The starting design is an antibody Fv that sits across a helix, a strand and the neighbouring loops of an archaeal CRISPR-associated endoribonuclease, Cas2. All structures and outcomes here are computed predictions, untested by experiment.

Target sequence: MRLAITYDVSDDGNRRQVYQTLQRYGAWRQFSVFEVDITKAERVELENELEAKIEPNDGDRVRIYRLCKACQDKTTNLGMEPPDEQSNVL

Starting design: VH: EVQLVQSGAEVKKPGASVKVSCKASGYTFTDYTMHWVRQAPGQGLEWIGGIVPRIGQRIYRRKFQGRVTMTADTSTSTVYMELSSLRSEDTAVYYCARNDYHNLLYWGQGTLVTVSS VL: DVQVTQSPSSLSASVGDRVTITCRSSQSLQDEYGENLLSWYLHKPGKAPQLLIYEASNRASGVPDRFSGSGSGTDFTLTISSLQPEDFATYYCMQGIETPLTFGQGTKVEIK

Co-folded model of the target and the binder:
């Protein structure tokens, strides 16, 4: 499944751990935004790891947007053209 | 003791393909995205793309889309970059570099690819 | 793409000189946490590039104190306070705020 994941994590150490966690599952795109293409089991694992690294009482947030297959080709990029992405089953 | 060791120099003719390898050691290979960067003679550094070894997800700079393929072999902790339909302007030193927090801390030694008639 | 531009393209200097290299970005490199996601690299022919400065002003491990970085937003500076023989190289800035990762065109520091 294709996900866009955004985070806002105030503690520098926790933010680096969130970035480190996400780069195992997908590509960093810009700022605090990752795009991943993972299985349902991998999503559950990712969500559990992220929950362990954020502090909601400090205002930390992670938002996960699922993109349906038909919707992925309808993404619009304004400004400079970003790198093209290929997902692969490995 | 993180090390990235690349394959040796290659000489190719226009229209051929080249596959450069980058073997990683000293860290958990599947924890980090690997980037590829090149430098043509007399030019600066140019990012080509990257691969997420854990899942095989790739991102390519648009100018290389359709000519570049990146793969990862987790059993050997090795990433590969294959560039096809080679042109003389593809003559460059090709580097792998490990993604860190918004920077590139560890680099391979580089692989010279020469494209000549 | 975020573009970064270095100045000068080259310079000639002697051992002991103070060297200043600038990098200008087409967009702010400051994130929502106030961190400036710009890095500086040293590159010698036949060798791997070496990270010198990350987050605009932090020296990487093992980098001598004569290297310092400053700036914020769109304007950044690498300073070498007293140039040493091993410092004759090409220097690059890189923006780390988005993909594609983009480098300045480089600044070649040569012996006078």
């Amino acid at each position: 499944m294709r996900l866009a994941i955004t985070y806002d994590v105030s503690d520098d150490g926790n933010r680096r751990q969130v970035y480190q966690t996400l780069q195992r599952y997908g590509a960093w795109r810009q700022f605090s935004v990752f795009e991943v293409d993972i299985t349902k089991a991998e999503r559950v694992e990712l969500e559990n790891e992220l929950e362990a690294k954020i502090e909601p009482n400090d205002g930390d947030r992670v938002r996960i947007y699922r993109l349906c297959k038909a919707c992925q080709d309808k993404t619009t990029n304004l400004g400079m053209e970003p790198p093209d992405e290929q997902s692969n089953v490995l | 003791e993180v090390q990235l060791v690349q394959s040796g120099a290659e000489v190719k003719k226009p229209g051929a393909s080249v596959k450069v390898s980058c073997k990683a050691s000293g860290y958990t290979f599947t924890d980090y995205t690997m980037h590829w960067v090149r430098q043509a003679p007399g030019q600066g550094l140019e990012w080509i793309g990257g691969i997420v070894p854990r899942i095989g997800q790739r991102i390519y700079r648009r100018k290389f889309q359709g000519r570049v393929t990146m793969t990862a072999d987790t059993s050997t902790s090795t990433v590969y970059m294959e560039l096809s339909s080679l042109r003389s302007e593809d003559t460059a030193v090709y580097y792998c570099a490990r993604n860190d927090y918004h920077n590139l801390l560890y680099w391979g030694q580089g692989t010279l690819v020469t494209v000549s008639s | 793409d975020v573009q970064v531009t270095q100045s000068p393209s080259s310079l000639s200097a002697s051992v002991g000189d103070r060297v200043t290299i600038t990098c200008r970005s087409s967009q702010s490199l400051q994130d929502e946490y106030g961190e400036n996601l710009l890095s500086w690299y040293l590159h010698k022919p036949g060798k791997a590039p070496q990270l010198l400065i990350y987050e605009a002003s932090n020296r990487a491990s093992g980098v001598p104190d004569r290297f310092s970085g400053s700036g914020s937003g769109t304007d950044f500076t690498l300073t070498i306070s007293s140039l040493q023989p091993e410092d004759f190289a090409t220097y690059y800035c890189m923006q780390g705020i988005e993909t594609p990762l983009t480098f300045g065109q480089g600044t070649k520091v040569e012996i006078k």

Numbering is sequential along each chain. Binder residues carry a VH or VL label, and unlabelled residues belong to the target.

CDR-H1 and CDR-H3 lie along the target helix bearing Tyr19 and Gln23, while VL Glu35 and VL Glu55 meet the basic patch formed by Arg15 and Arg16. CDR-H2 covers Tyr25 to Ala27, and CDR-L3 runs beside Trp28 to Phe31, pairing backbone with backbone.

Taken on its own, VH isoleucine 59 to threonine appears binding-neutral in the prediction. The isoleucine rests against Ala27 and Glu85, whereas threonine only grazes these residues, Arg29 and Asp84. Close packing at this CDR-H2 position therefore seems to contribute little. The starting design remains the parent, the one on which the next substitution is made.

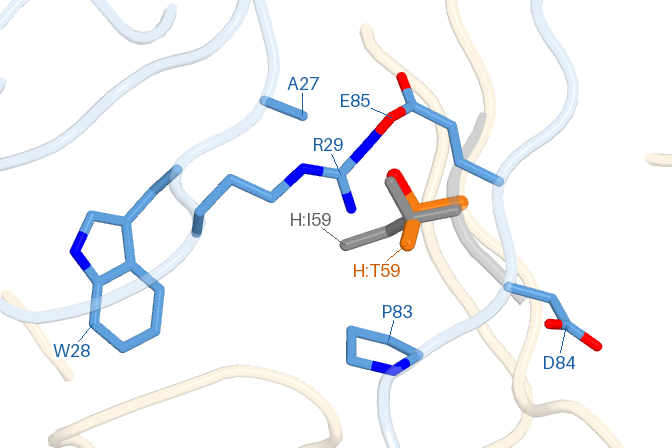
VH isoleucine 59 to threonine, with the old side chain gray, the new one orange, and target residues including Ala27 and Glu85 blue. Throughout, dashed lines are the polar contacts of just the one model drawn; the text follows the consensus of the predictions, so the two can differ.

The next design takes VH threonine 33 to isoleucine and is predicted to bind more strongly than the parent. The backbone hydrogen bond from this CDR-H1 position to Gln23 persists, and the side chain now packs against Gln23 and Ala27. Nearby, VH Asp100 and VH His102 gain backbone hydrogen bonds to Tyr19. A larger, nonpolar branch probably fills the space better and may help seat CDR-H3. This design becomes the parent.

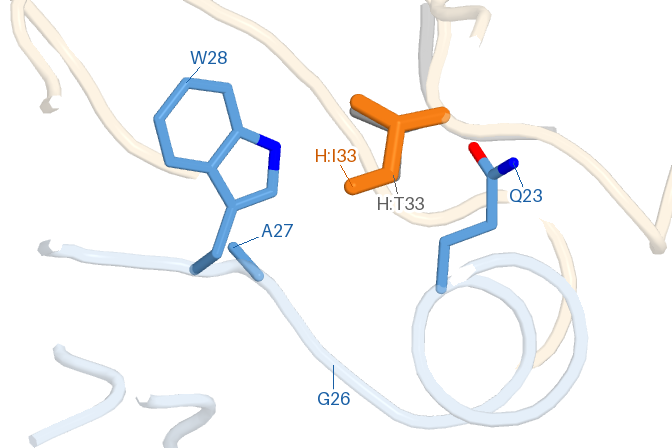
VH threonine 33 to isoleucine, beside target Gln23, Gly26, Ala27 and Trp28.

With VH isoleucine 33 to histidine, affinity is estimated to be far lower than the parent's. Histidine keeps the contacts with Gln23 and Ala27 and adds hydrogen bonds to the backbone of Gln23 and Gly26, although VH Ile55 comes away from Tyr25. The extra bonds may not repay the cost of burying a polar ring where an aliphatic group fits. Isoleucine stays.

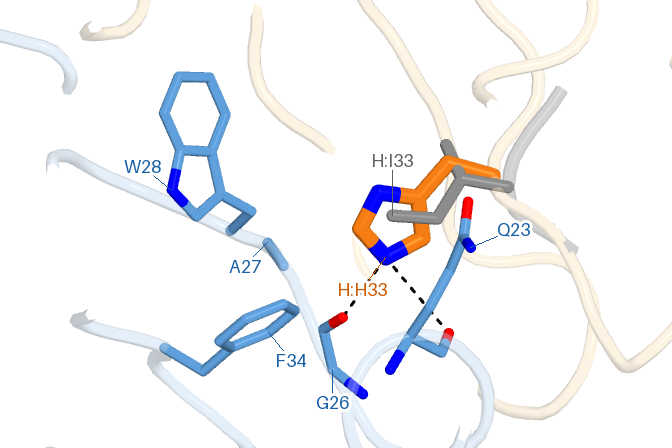
VH isoleucine 33 to histidine, with target Gln23, Gly26, Ala27, Trp28 and Phe34.

By itself, VH aspartate 100 to glutamate is predicted to favor binding. Either residue hydrogen bonds to Tyr19 through its backbone, and the longer side chain finds no new partner. Some peripheral contacts lapse, including the salt bridge from VH Arg62 to Glu81. The contacts do not explain the gain from this CDR-H3 substitution, which is carried forward.

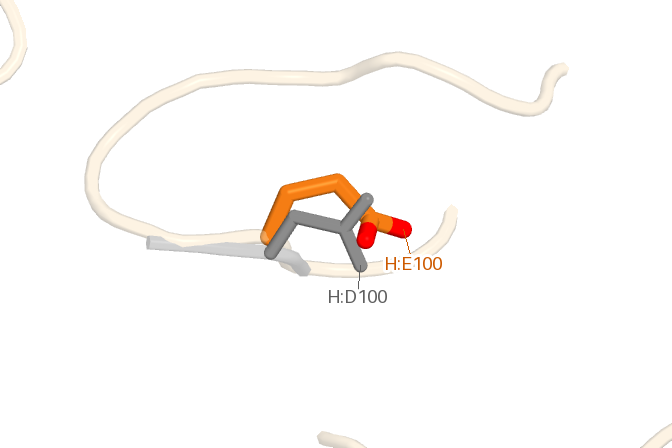
VH aspartate 100 to glutamate, with no target residue near enough to be drawn.

A design with VH isoleucine 33 to proline is modelled as binding much more weakly than the parent. Proline still touches Gln23 but loses the backbone hydrogen bond to it, along with the packing against Ala27 and Trp28. Adjacent VH Tyr32 also leaves Gln20 and Gln23. Proline lacks an amide hydrogen and restricts the backbone, which plausibly disturbs how CDR-H1 lies on the helix. The parent is kept.

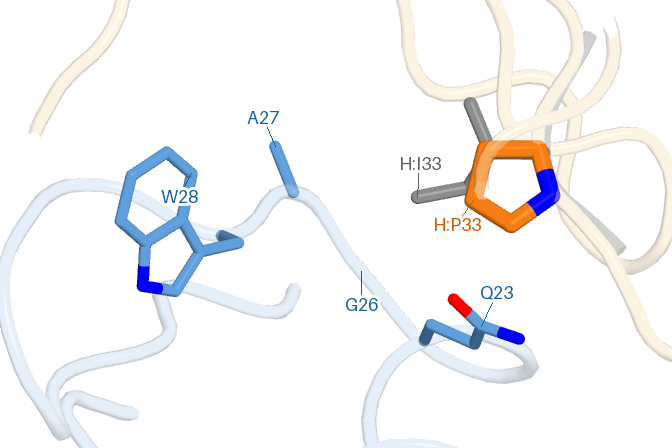
VH isoleucine 33 to proline, near target Gln23, Ala27 and Trp28.

For VL glutamate 98 to glutamine, estimated affinity is close to the parent's. Both side chains lie against Gln30. Replacing the carboxylate with an amide preserves shape while removing charge, so the charge at this CDR-L3 position appears dispensable. The substitution is not adopted.

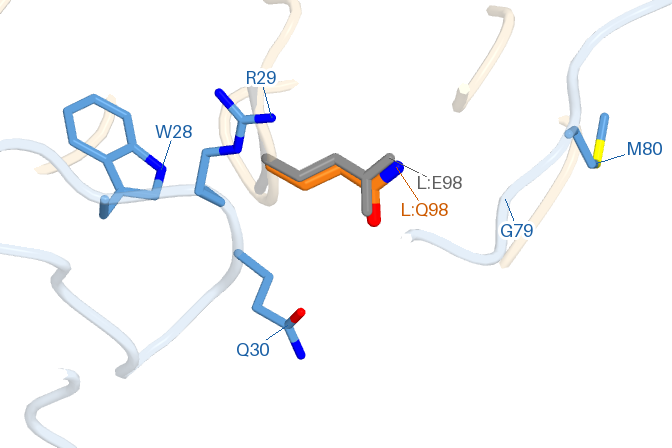
VL glutamate 98 to glutamine, with target Arg29, Gln30 and Met80.

In isolation, VL glutamate 98 to histidine is predicted to disfavor binding. Histidine also lies against Gln30, and VH Arg62 even gains a salt bridge to Asp84, so the contacts offer no clear cause. Since glutamine is tolerated, a flexible side chain may suit this spot better than a ring. Glutamate remains.

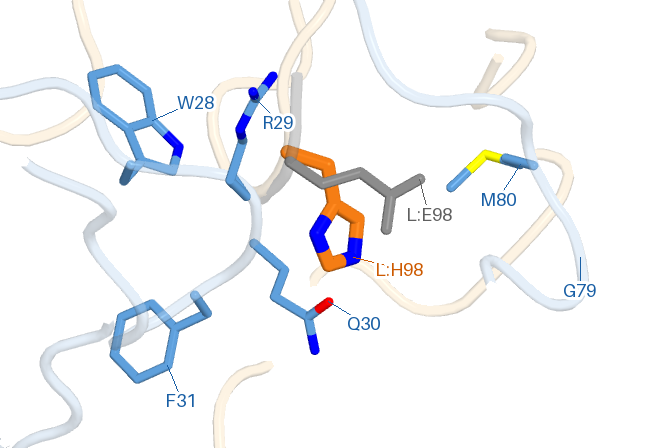
VL glutamate 98 to histidine, with target Gln30, Phe31 and Met80.

Changing VL tyrosine 33 to tryptophan gives a design expected to bind about as strongly as the parent. Tyrosine hydrogen bonds to Asp8 and the Val9 backbone and touches Ser10, Arg15 and Phe31. Tryptophan keeps the Asp8 bond and the Arg15 contact, loses Val9, and reaches Tyr7 and Ser32. One set of aromatic contacts seems to compensate for the other, and the parent is unchanged.

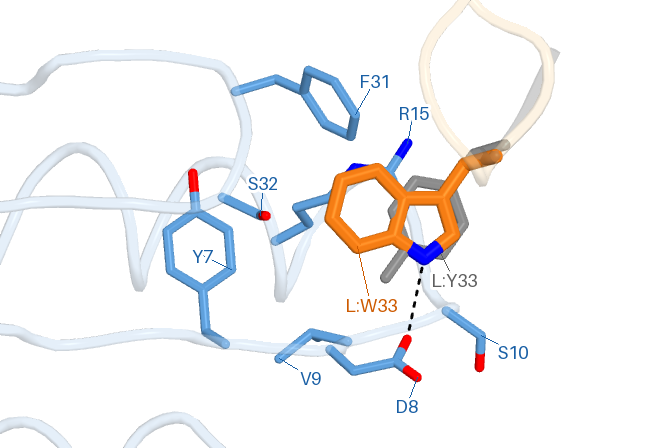
VL tyrosine 33 to tryptophan, among target Tyr7, Asp8, Val9, Arg15 and Ser32.

The VH tyrosine 101 to arginine variant has an estimated affinity far below the parent's. Tyrosine hydrogen bonds to Arg15 and leans on Arg16 and Tyr19. Arginine retains that packing and forms a salt bridge with Asp12, but gives up the hydrogen bond and brings positive charge next to Arg15 and Arg16. Repulsion in this basic patch likely outweighs the new ion pair. Tyrosine is retained.

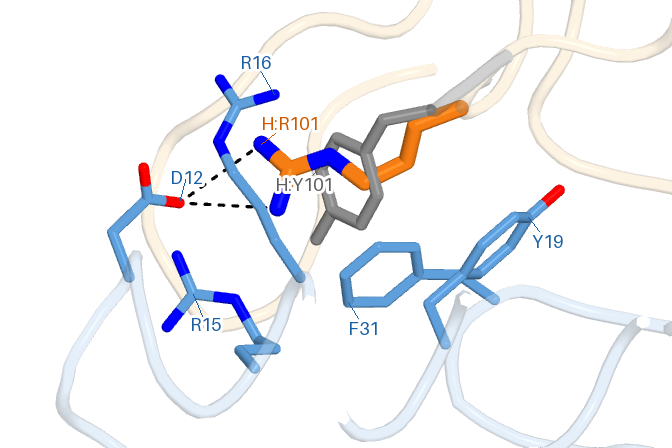
VH tyrosine 101 to arginine, facing target Asp12, Arg15, Arg16 and Tyr19.

Taken alone, VH isoleucine 33 to alanine appears to weaken predicted binding. The backbone hydrogen bond to Gln23 survives, but packing against Gln23, Ala27 and Trp28 disappears, and VH His102 loses its bond to Tyr19 and its contact with Phe31. A methyl group is apparently too small to do the work of isoleucine, which stays in the parent.

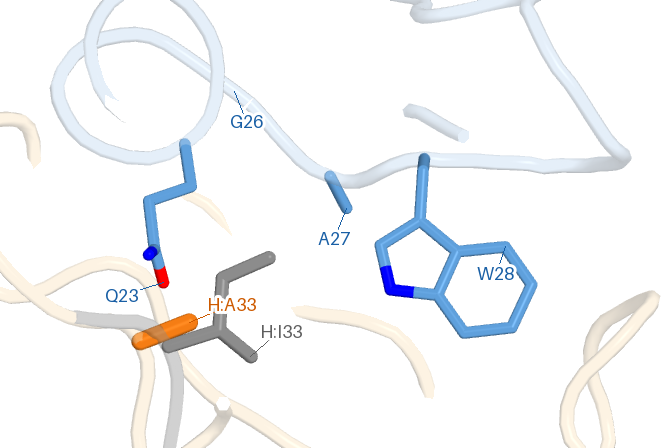
VH isoleucine 33 to alanine, beside target Gln23, Ala27 and Trp28.

The design carrying VH histidine 35 to valine is computed to bind more weakly than the parent. Histidine only brushes Trp28, and valine makes no lasting contact with the target. VH His102 loses its backbone hydrogen bond to Tyr19, while VH Asn99 gains one to Gln23. The effect may be indirect, with VH His35 supporting the shape of CDR-H3. The substitution is dropped.

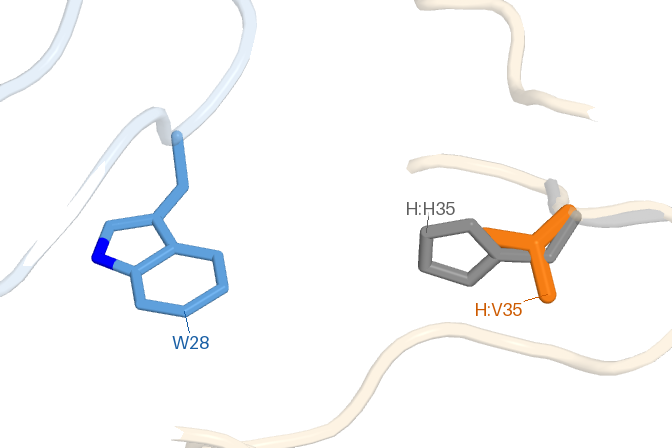
VH histidine 35 to valine, with target Trp28.

With VL threonine 99 to alanine, estimated affinity is lower than the parent's. Main-chain pairing with Arg29 remains, but threonine also packs against Trp28 and hydrogen bonds to its backbone, and alanine does neither. The small hydroxyl-bearing side chain seems to help fasten CDR-L3 to the target strand. Threonine is kept.

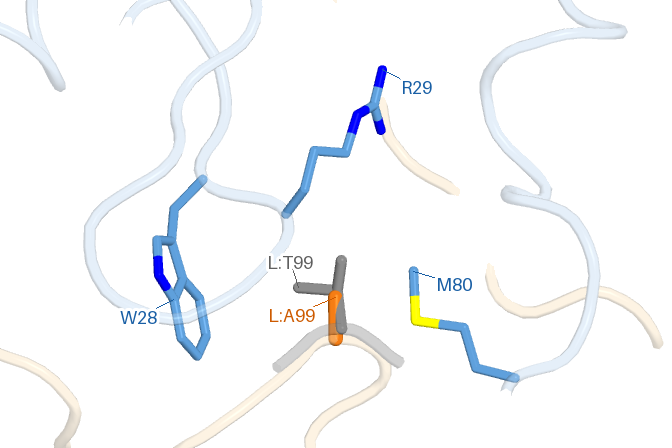
VL threonine 99 to alanine, alongside target Trp28, Arg29 and Met80.

On its own, VH glutamine 57 to tyrosine is predicted to leave binding about the same. Glutamine hydrogen bonds to the backbone of target Glu35. Tyrosine also bonds to that residue and lays its ring against Arg2 and Ala27. The added surface brings no evident benefit, suggesting a permissive part of CDR-H2. The parent stands.

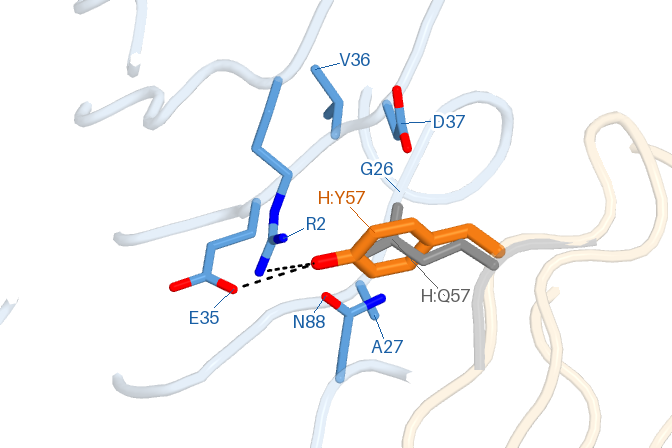
VH glutamine 57 to tyrosine, near target Arg2, Ala27 and Glu35.

Taking VH asparagine 99 to proline yields a design predicted to bind far more weakly than the parent. Asparagine hydrogen bonds to Tyr19 and Gln23 and touches Trp28, whereas proline merely skims Gln23. VH Ile33 also loses its bond to Gln23 and its contact with Ala27. Removing the polar side chain and constraining CDR-H3 probably loosens both loops from the helix. Asparagine stays.

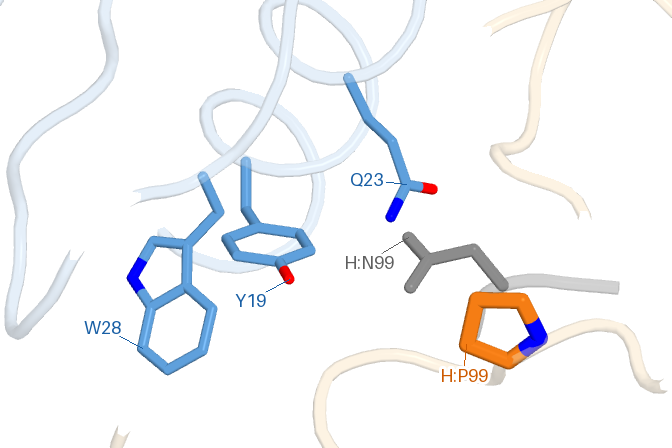
VH asparagine 99 to proline, facing target Tyr19, Gln23 and Trp28.

For VL aspartate 31 to serine, affinity is estimated to be higher than the parent's. Both residues contact target Phe31. With serine, VL Ile97 also packs against that ring, and VL Glu32 no longer sits near the like-charged Asp8, though VL Glu98 leaves Gln30. A small neutral group is plausibly a better neighbour for phenylalanine than a carboxylate, and may ease repulsion around the acidic CDR-L1. This design becomes the parent.

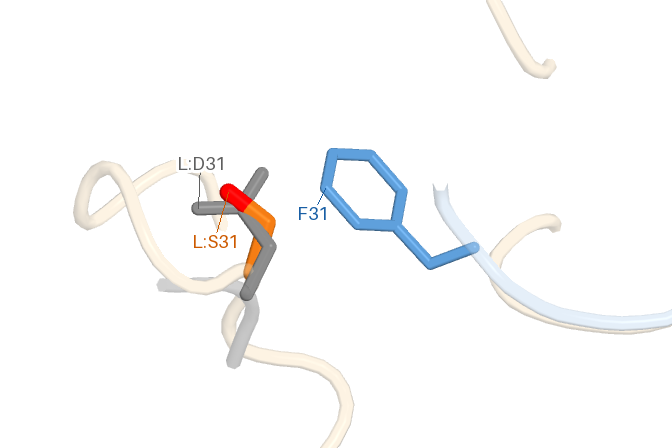
VL aspartate 31 to serine, next to target Phe31.

As a single change, VH isoleucine 33 to threonine is predicted to disfavor binding strongly. Restoring the starting residue preserves the backbone hydrogen bond to Gln23 but removes packing against Gln23 and Ala27, and VL Ile97 loses its packing with Phe31. Threonine branches as isoleucine does, so branching alone seems insufficient without the nonpolar bulk. Isoleucine is retained.

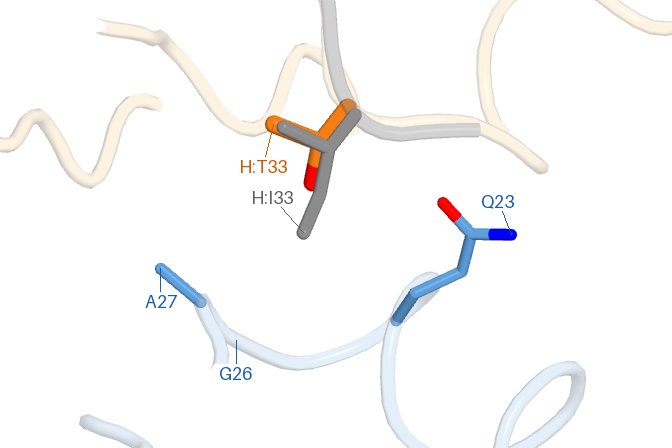
VH isoleucine 33 to threonine, beside target Gln23, Gly26 and Ala27.

The design with VL glutamate 35 to tyrosine is modelled as binding more weakly than the parent. Glutamate forms salt bridges with Arg15 and Arg16, despite lying near Asp12. Tyrosine replaces these with a hydrogen bond to Arg15 and packing against Arg15 and Phe31, while VH Tyr101 loses its own bond to Arg15. Charge pairing appears to be worth more here than aromatic surface. The parent is unchanged.

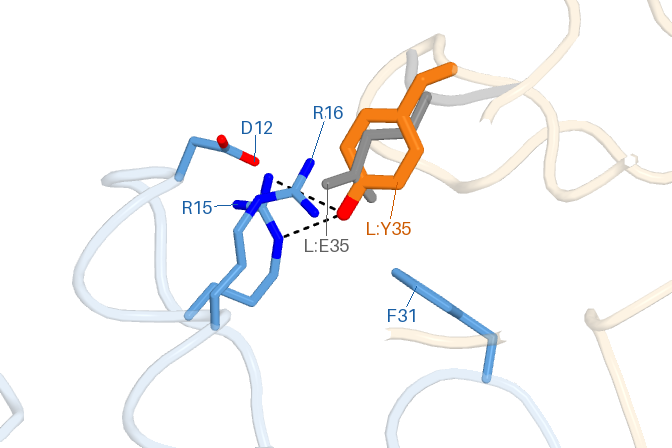
VL glutamate 35 to tyrosine, among target Asp12, Arg15, Arg16 and Phe31.

The VL threonine 99 to phenylalanine variant has a lower estimated affinity than the parent. The ring still touches Trp28, but the hydrogen bonds to the backbone of Trp28 and Arg29 are gone. Its bulk probably keeps CDR-L3 from pairing closely with the strand. Together with the alanine result, this points to a need for both compactness and a hydroxyl, and threonine remains.

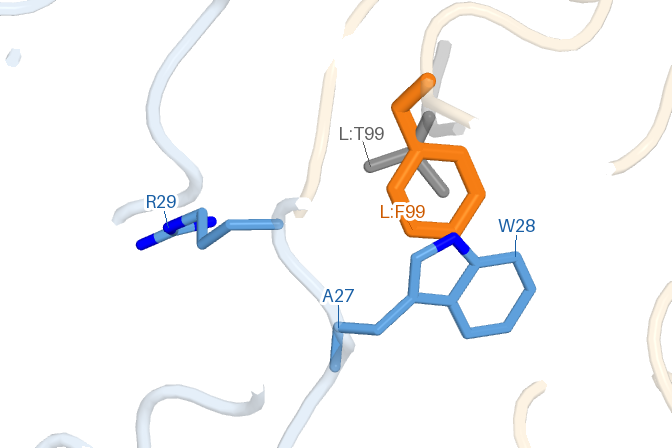
VL threonine 99 to phenylalanine, alongside target Ala27, Trp28 and Arg29.

The highest-ranked design of the series combines VH threonine 33 to isoleucine, VH aspartate 100 to glutamate and VL aspartate 31 to serine. It is predicted to bind far better than the starting design, and its interface is modelled with confidence.

Final design: VH: EVQLVQSGAEVKKPGASVKVSCKASGYTFTDYIMHWVRQAPGQGLEWIGGIVPRIGQRIYRRKFQGRVTMTADTSTSTVYMELSSLRSEDTAVYYCARNEYHNLLYWGQGTLVTVSS VL: DVQVTQSPSSLSASVGDRVTITCRSSQSLQSEYGENLLSWYLHKPGKAPQLLIYEASNRASGVPDRFSGSGSGTDFTLTISSLQPEDFATYYCMQGIETPLTFGQGTKVEIK

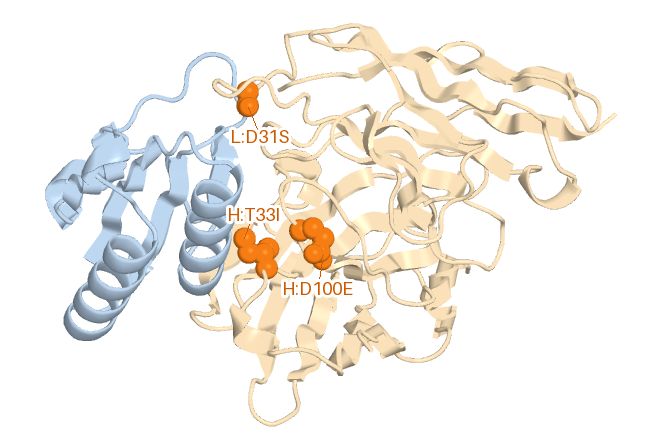
The whole final complex, with the target pale blue, the binder pale orange, and side chains that differ from the start as orange spheres.

Against this target, the predictions favor a close fit along the helix and the strand that follows it. Isoleucine at VH 33 suits the surface by Gln23 and Ala27 better than smaller or more polar residues. VH Asn99 supplies hydrogen bonds to Tyr19 and Gln23, and compact VL Thr99 pairs with the strand at Trp28 and Arg29. The basic patch at Arg15 and Arg16 is best met by an acid at VL 35 and a neutral aromatic at VH 101, while target Phe31 prefers serine to aspartate at VL 31. Glutamate at VH 100 and histidine at VH 35 are also favored, for less evident reasons.

VH 57, VH 59 and VL 33 each tolerate the alternative tried, and VL 98 accepts glutamine but not histidine. The predictions argue against proline at VH 33 or VH 99, positive charge beside the target's arginines, and either trimming VL 99 to alanine or enlarging it to a ring.